Substitutions in a nanobody designed against the flagellar secretion chaperone FliS

Target, FliS from Clostridia: MNTALQQNAYQNSQTAYKQASVETSSPEKLIIMLYSKAILLLHQTEKAFEEKKLEEIHNNLLRVQDIITELDRTLDMENGGEIAQNLRELYRFYYMETIKANVKKDPSFLRPVLDFLEAFRNVWIEAARISRLGAK

Starting nanobody, numbered sequentially: QLQLVESGGGLVQAGGSMRLSCAASRNIDGLFVGWHRQAPGKQRELVAKIFGSFTKYADSVKGRFTISRDNTKNTVYLQMNSLKVEDTAVYYCAALDLVSFRTYWGQGTQVTVSS

In silico complex, binder last:
């Protein structure tokens, strides 16, 4: 019973993203790394807004956009079902929120992006934990 | 174990307004919450969905319906304005649980728009 529920969460997370072709990486670990980097960059961008470092704001948001684009590009839209479609919609929405933050010079547009990334990073961390338990 | 309780449905004349509420049994941060509807003889369709500040609407309701949330009450609202007879349906609240990737459904509330 509990093992079946754990495997269901793992299978859902694996279905959302295309399987990595590199045999040394699991897809959830790679995704967690990308989320973590984007979160760090957004916190650094919030600080750059406080210090009015416009070049740093711009450069950091470009890097966040690259990460979101990579996450969007690797979604398995053919086999990922509703989850992949929902994630794509969110990635494209939050990409635009980072544009708005830079154009309007308003870091409040970044809060929803941070909330999203932290929530889904936690989902991927749980999926990775369940995968390790099931693989054993 | 997510419970969703809908309220606010009923009978309304065309052109009128109505607000639906969906109260969740726990914190809805990180949940995709949406309203779906099923008219007699039709398949259930998405009306609107919300995740944080992201919203999306069916083309048939854009400009007339507004989905919103109150984080302090774990509640999602659907404000329905300029109601049409075609909006008559059972309206269901649904939430996607991010941990299980499962959707949980409320019991549904009837909305009837009379001409």
């Amino acid at each position: 019973m509990n093992t079946a529920l754990q495997q269901n969460a793992y299978q859902n997370s694996q279905t959302a993203y295309k399987q990595a072709s590199v045999e040394t990486s699991s897809p959830e670990k790679l995704i967690i790394m990308l989320y973590s980097k984007a979160i760090l960059l957004l916190h650094q961008t919030e600080k750059a807004f406080e210090e009015k470092k416009l070049e740093e704001i711009h450069n950091n948001l470009l890097r966040v956009q690259d990460i979101i684009t990579e996450l969007d590009r690797t979604l398995d839209m053919e086999n990922g079902g509703e989850i992949a479609q929902n994630l794509r919609e969110l990635y494209r929405f939050y990409y635009m929120e980072t544009i708005k933050a830079n154009v309007k010079k308003d870091p409040s547009f970044l809060r929803p992006v941070l909330d999203f990334l932290e929530a889904f990073r936690n989902v991927w961390i749980e999926a990775a934990r369940i995968s390790r338990l099931g693989a054993k | 174990q997510l419970q969703l309780v809908e309220s606010g449905g009923g009978l309304v004349q065309a052109g009128g307004s109505m607000r639906l509420s969906c109260a969740a049994s726990r914190n809805i941060d990180g949940l995709f919450v949406g309203w779906h509807r099923q008219a007699p003889g039709k398949q259930r369709e998405l009306v609107a969905k919300i995740f944080g500040s992201f919203t999306k609407y069916a083309d048939s309701v854009k400009g007339r319906f507004t989905i919103s949330r109150d984080n302090t009450k774990n509640t999602v609202y659907l404000q329905m304005n300029s109601l049409k007879v075609e909006d008559t349906a059972v309206y269901y609240c649904a939430a996607l649980d991010l941990v299980s990737f499962r959707t949980y459904w409320g019991q549904g509330t009837q909305v009837t728009v009379s001409s």

All structures and effects on binding described here came from computational prediction, not laboratory measurement.

The first variant carried F32L+F101G. Binder F32, in CDR1, had rested against target N86 and L90, and F101, in CDR3, against target N12, I83 and V123. Under this variant, the predicted interaction was strongly favoured. The nanobody shifted: L32 kept only N86, G101 grazed target A9 and I83, binder L98 reached I83 and N86, and the backbone of binder S53 hydrogen-bonded to target Y94. Removing bulk may have let the loops settle, although neither substitution was tested alone. This became the running best.

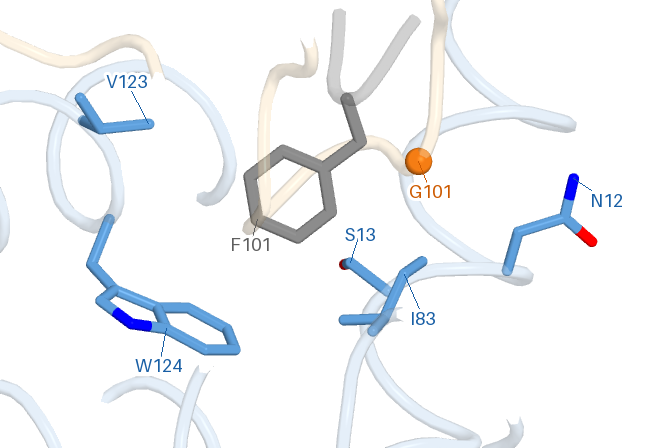
F101G with target N12, S13, I83, V123 and W124, showing the old side chain in gray, the new in orange and the target residues in blue. Throughout, dashed lines are the polar contacts of just the one model drawn; the text follows the consensus of the predictions, so the two can differ.

S53D+L96G altered CDR2 residue S53, which touched target F93 and hydrogen-bonded to Y94, and CDR3 residue L96, which brushed target E82 and N86. The change greatly hurt predicted binding. D53 kept F93, but both it and binder F51 lost their hydrogen bonding to Y94, and G96 made no lasting contact. A charge beside aromatic rings, the missing leucine or both could have been responsible.

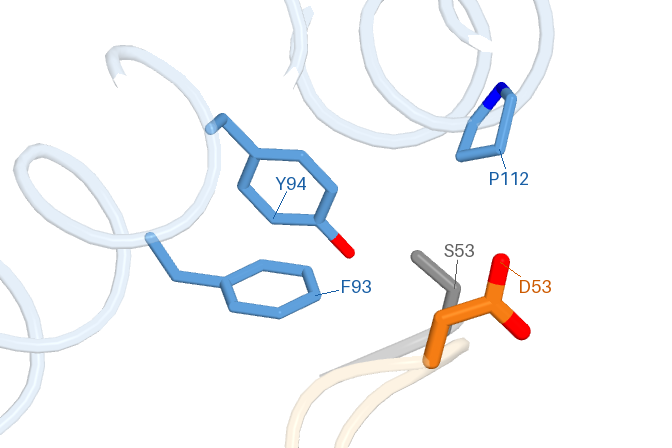
S53D with target F93, Y94 and P112.

L32S replaced the leucine lying against target N86. After this substitution, the nanobody was expected to bind far more loosely. It could not be placed reliably on the target, possibly because serine was too small and polar to support the neighbouring loops.

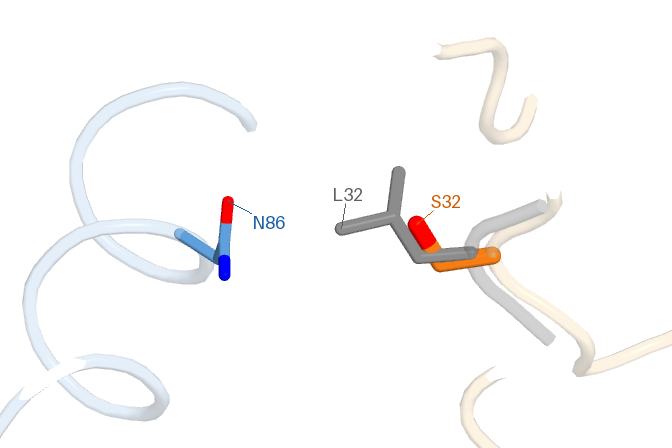
L32S laid onto the earlier pose, with target N86.

L96F enlarged the side chain that skimmed target E82 and N86. In this variant, the modelled interaction was weakened. F96 pressed against target E82, I83 and N86, but binder L98 lost target I83 and L87, and binder V99 lost target W124. The ring apparently gained contact at its neighbours' expense.

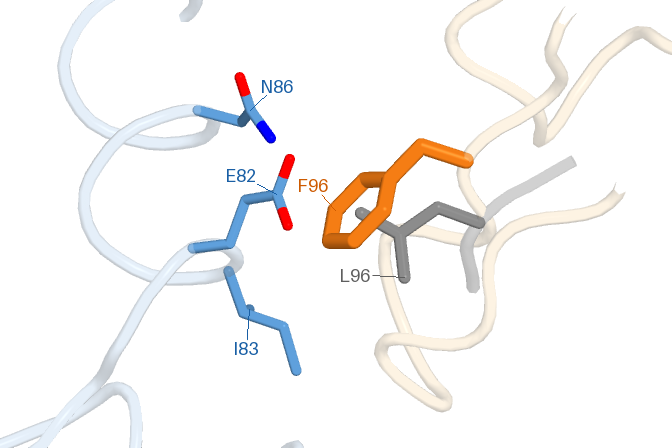
L96F with target E82, I83 and N86.

L98Y changed a CDR3 residue seated among target I83, N86, L87 and F120. The predicted interaction was essentially unaffected, and leucine was retained. Y98 touched I83, F120 and target V123 but left N86 and L87, so gains and losses may have cancelled.

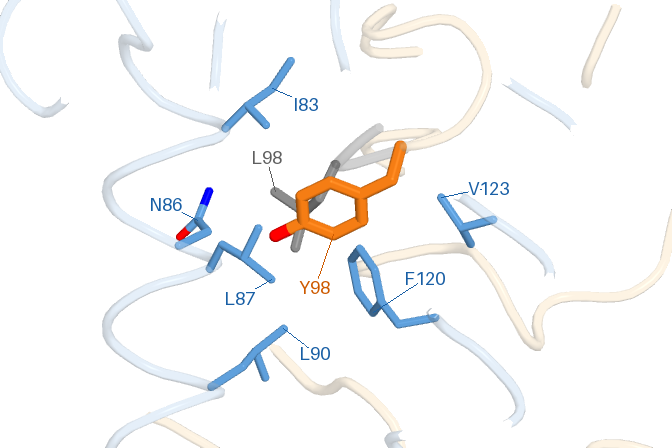
L98Y with target I83, N86, L87, L90, F120 and V123.

F54V+L96Q replaced the CDR2 ring covering target E89, L90 and F93, together with the leucine near target E82 and N86. The change severely hurt computed binding, and no dependable arrangement of the complex emerged. Both substitutions reduced hydrophobic surface, a plausible cause, but their effects could not be separated.

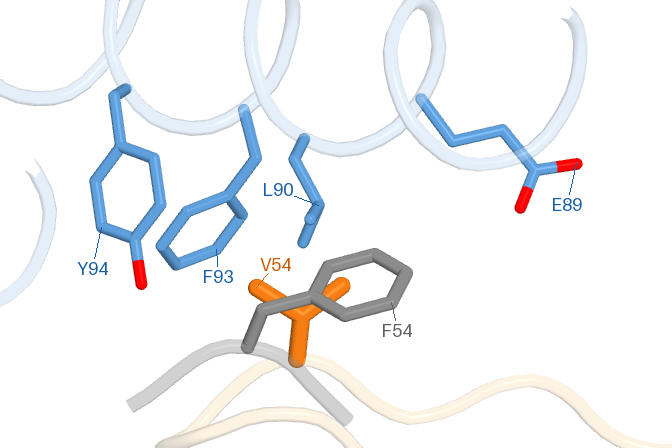
F54V with target E89, L90, F93 and Y94.

L98F exchanged the leucine contacting target I83, N86, L87 and F120. Afterwards, the nanobody was predicted to bind more tightly. F98 gave up L87 but added target L90 and V123. Binder L96 also reached I83, and binder T103 hydrogen-bonded to target E82. A plain ring probably filled this largely nonpolar patch better than leucine, without tyrosine's hydroxyl to accommodate. The running best became F32L+L98F+F101G.

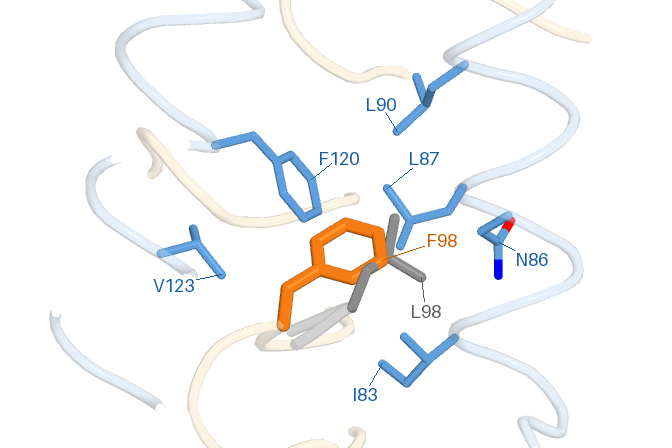
L98F with target I83, N86, L87, L90, F120 and V123.

K56S+V99A shortened the CDR2 lysine that formed a salt bridge with target E89 and the CDR3 valine touching target V123 and E126. The modelled interaction was preserved, and the running best was unchanged. S56 hardly reached E89, while A99 met target E126 and A127. The salt bridge seemed dispensable, perhaps because binder K49 also paired with E89.

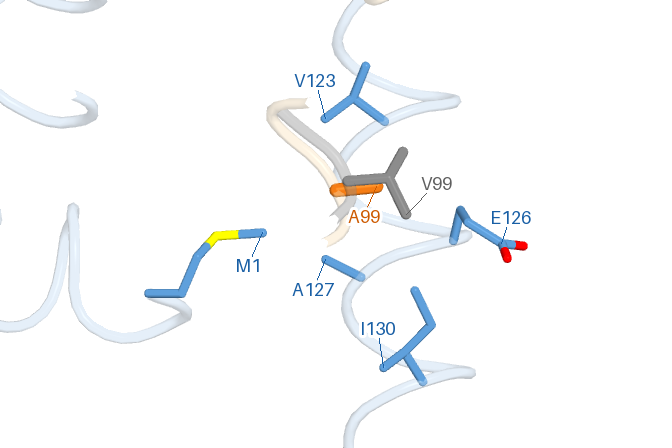
V99A with target M1, V123, E126, A127 and I130.

G101P stiffened a position that only grazed target I83. Under this variant, the predicted interaction was about the same, and glycine was kept. P101 touched target N8, N12 and I83, and the CDR3 backbone gained hydrogen bonds to target A9 and N12. Binder F98, however, lost target L90 and V123, which may have offset those gains.

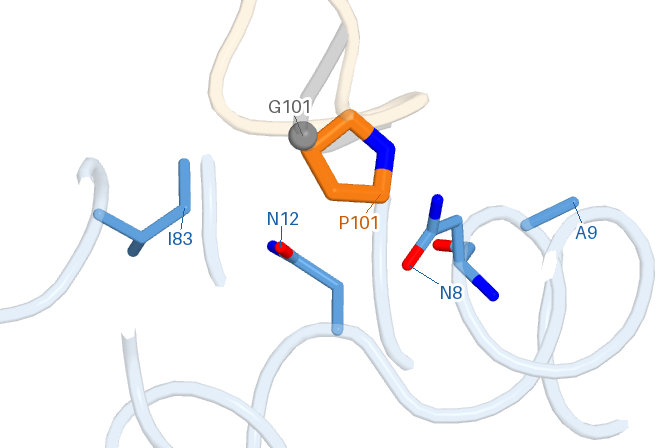
G101P with target N8, A9, N12 and I83, the earlier binder laid onto the new pose.

F54L replaced a residue that lay across target E89, L90, F93 and Y94 and made a backbone hydrogen bond with Y94. The change hurt predicted binding. L54 retained only L90 and F93, and binder F98 lost L90. Hydrophobicity alone appeared insufficient where a broad ring had spanned the aromatic surface.

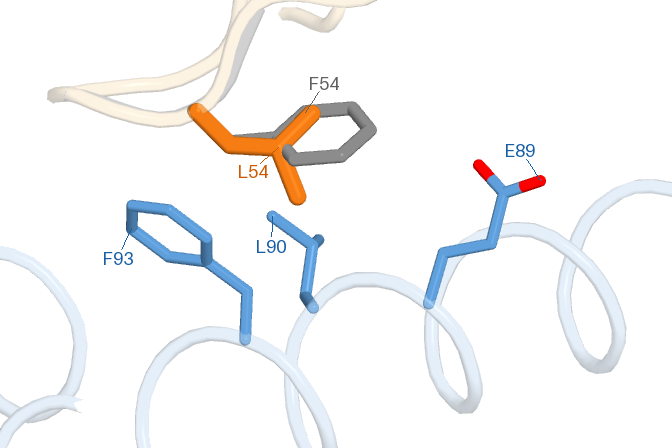
F54L with target E89, L90 and F93, the earlier binder laid onto the new pose.

K56R kept the positive charge at the position paired with target E89. The nanobody was expected to bind as before, and lysine was retained. R56 made only glancing contact with E89, again suggesting that this salt bridge contributed little.

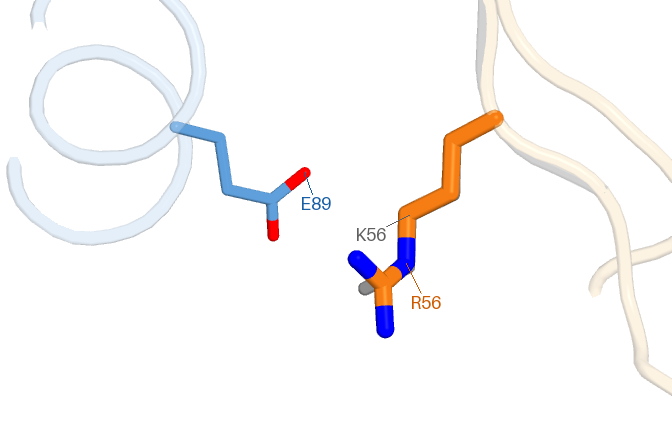
K56R with target E89, the earlier binder laid onto the new pose.

F98W enlarged the ring nestled against target I83, N86, L90, F120 and V123. In this variant, the computed interaction was weakened. W98 touched the same residues, so the contacts did not explain the result. The bulkier indole may have fitted less comfortably.

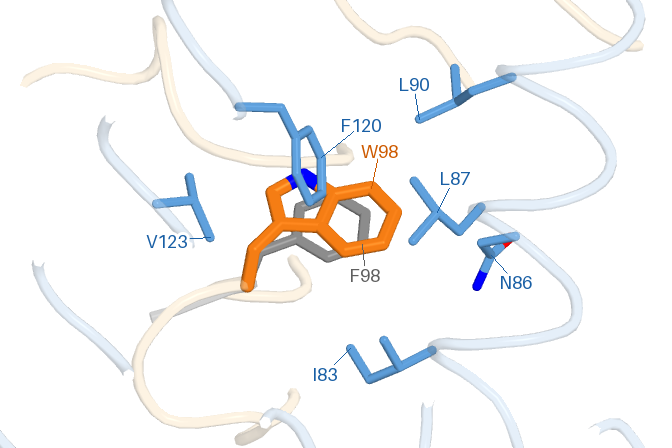
F98W with target I83, N86, L87, L90, F120 and V123, the earlier binder laid onto the new pose.

F98L+G101L removed that same ring from its patch and added a side chain beside target I83. The predicted interaction was strongly disfavoured, with no reliable placement of the nanobody. Because an earlier running best had carried L98 with G101, the loss of a defined pose pointed to L101. Leucine there may have crowded the target in a way that glycine and compact proline did not.

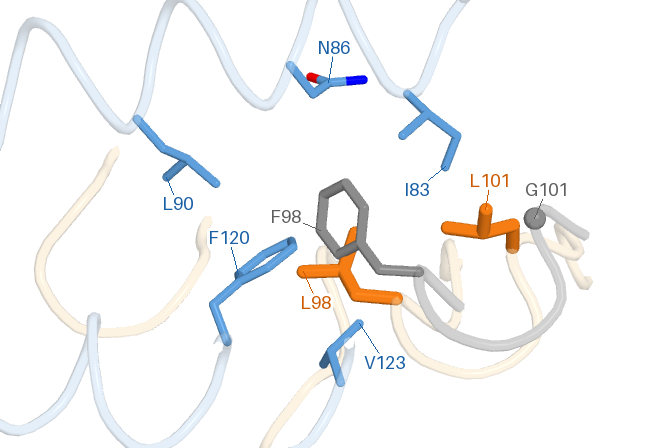
F98L+G101L laid onto the earlier pose, with target I83, N86, L90, F120 and V123.

L96N put an amide where leucine now lay against target E82, I83 and N86. The change hurt modelled binding. N96 hydrogen-bonded to N86 but lost the packing, while binder F98 parted from target V123 and binder T103 lost its bond to E82. The new polar contact apparently did not repay these losses.

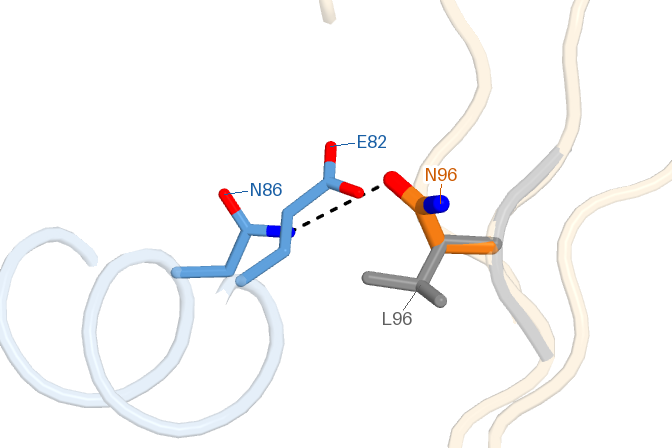
L96N with target E82 and N86, the earlier binder laid onto the new pose.

F51I+F54M replaced both CDR2 rings. F51 had contacted target L90, F116 and F120, F54 had covered target E89, L90, F93 and Y94, and each had made a backbone hydrogen bond with Y94. Afterwards, the nanobody was predicted to bind more loosely. I51 lost F116, and neither new residue engaged Y94. Aliphatic side chains probably matched this aromatic cluster less well, although each one's share was unresolved.

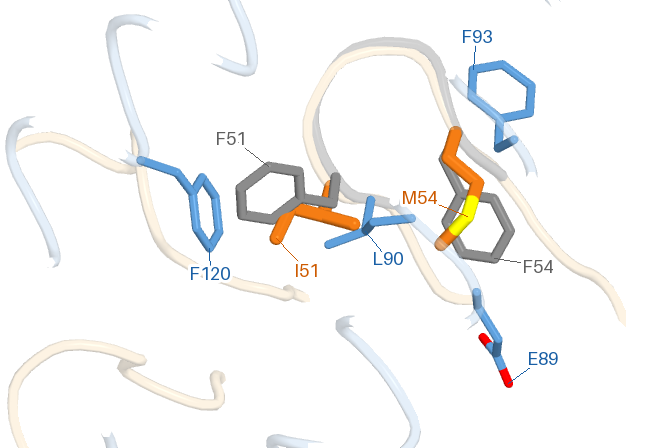
F51I+F54M with target E89, L90, F93 and F120, the earlier binder laid onto the new pose.

L32K introduced a charge at the position touching target N86. In this variant, the modelled interaction was greatly weakened, and the binding geometry was uncertain. Together with L32S, this suggested a need for a nonpolar side chain, despite the nearby acidic target residue E89.

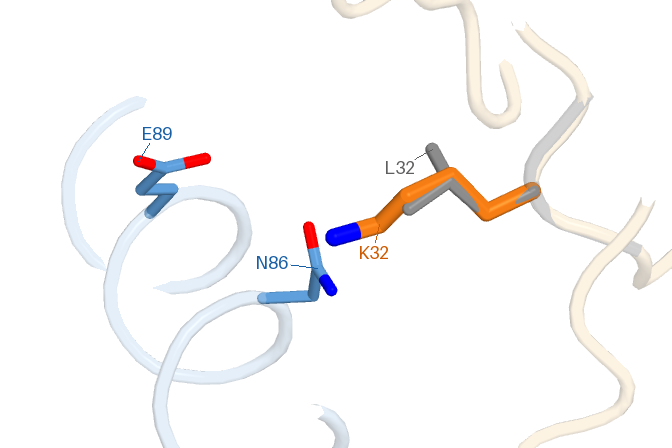
L32K laid onto the earlier pose, with target N86 and E89.

S53A removed the hydroxyl from a residue that hydrogen-bonded to target Y94 through both side chain and backbone. The predicted interaction was largely unaffected, and serine stayed. A53 kept the backbone bond and touched target F93 and P112, which may have compensated for the hydroxyl.

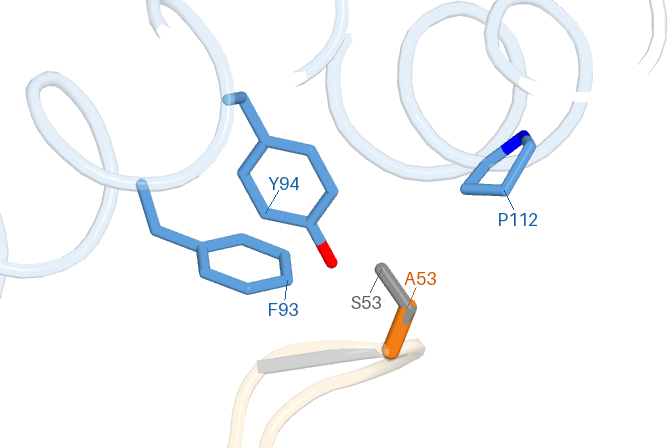
S53A with target F93, Y94 and P112, the earlier binder laid onto the new pose.

K56Y+L96H replaced the lysine paired with target E89 and the leucine against target E82, I83 and N86. The change hurt predicted binding. Y56 found no stable partner, and H96 lost N86. Given the earlier tolerance at position 56, histidine was the likelier cause, though it was not tested alone.

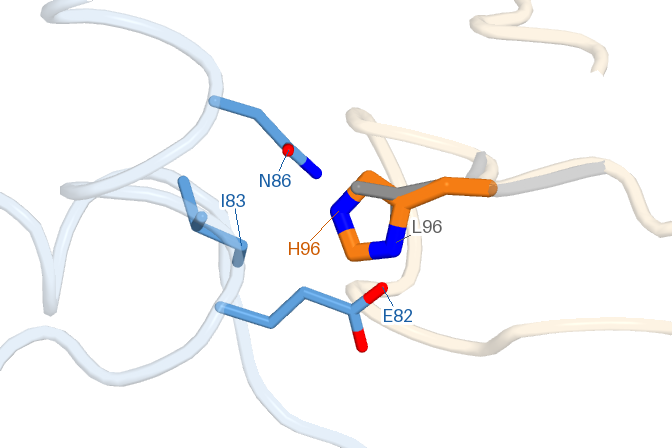
L96H with target E82, I83 and N86, the earlier binder laid onto the new pose.

The best design overall was F32L+L98F+F101G, which had a confidently modelled interface and far better predicted binding than the start.

Its sequence was: QLQLVESGGGLVQAGGSMRLSCAASRNIDGLLVGWHRQAPGKQRELVAKIFGSFTKYADSVKGRFTISRDNTKNTVYLQMNSLKVEDTAVYYCAALDFVSGRTYWGQGTQVTVSS

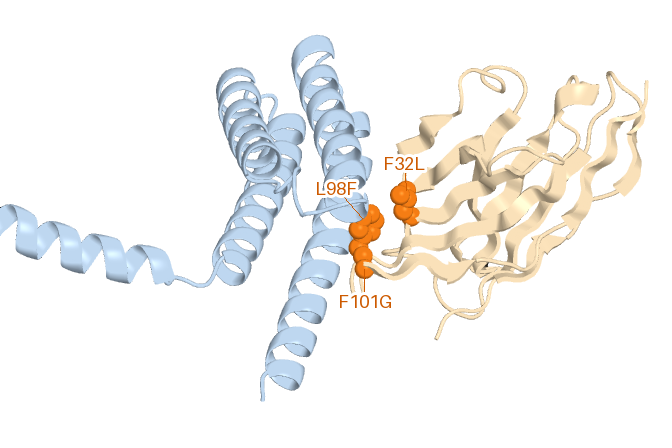
The whole final complex, with the target in pale blue, the binder in pale orange and the side chains of F32L+L98F+F101G as orange spheres.

Taken together, the predictions favoured phenylalanines at binder positions 51, 54 and 98, covering the helical target surface formed by I83, L90, F93, Y94, F116, F120 and V123, although position 51 was never varied alone. They favoured leucine at binder positions 32 and 96, beside target N86, and glycine or proline at 101. Around this core, the CDR2 backbone hydrogen-bonded to target Y94, while binder K49 engaged target N86 and E89 and binder T103 engaged target E82; neither K49 nor T103 was varied. The binder tolerated alanine at 53 and 99, and serine or arginine at 56. The predictions argued against polar or charged residues at 32, aromatic or polar replacements at 96, loss of the ring at 54, tryptophan at 98 and, less directly, bulky side chains at 101.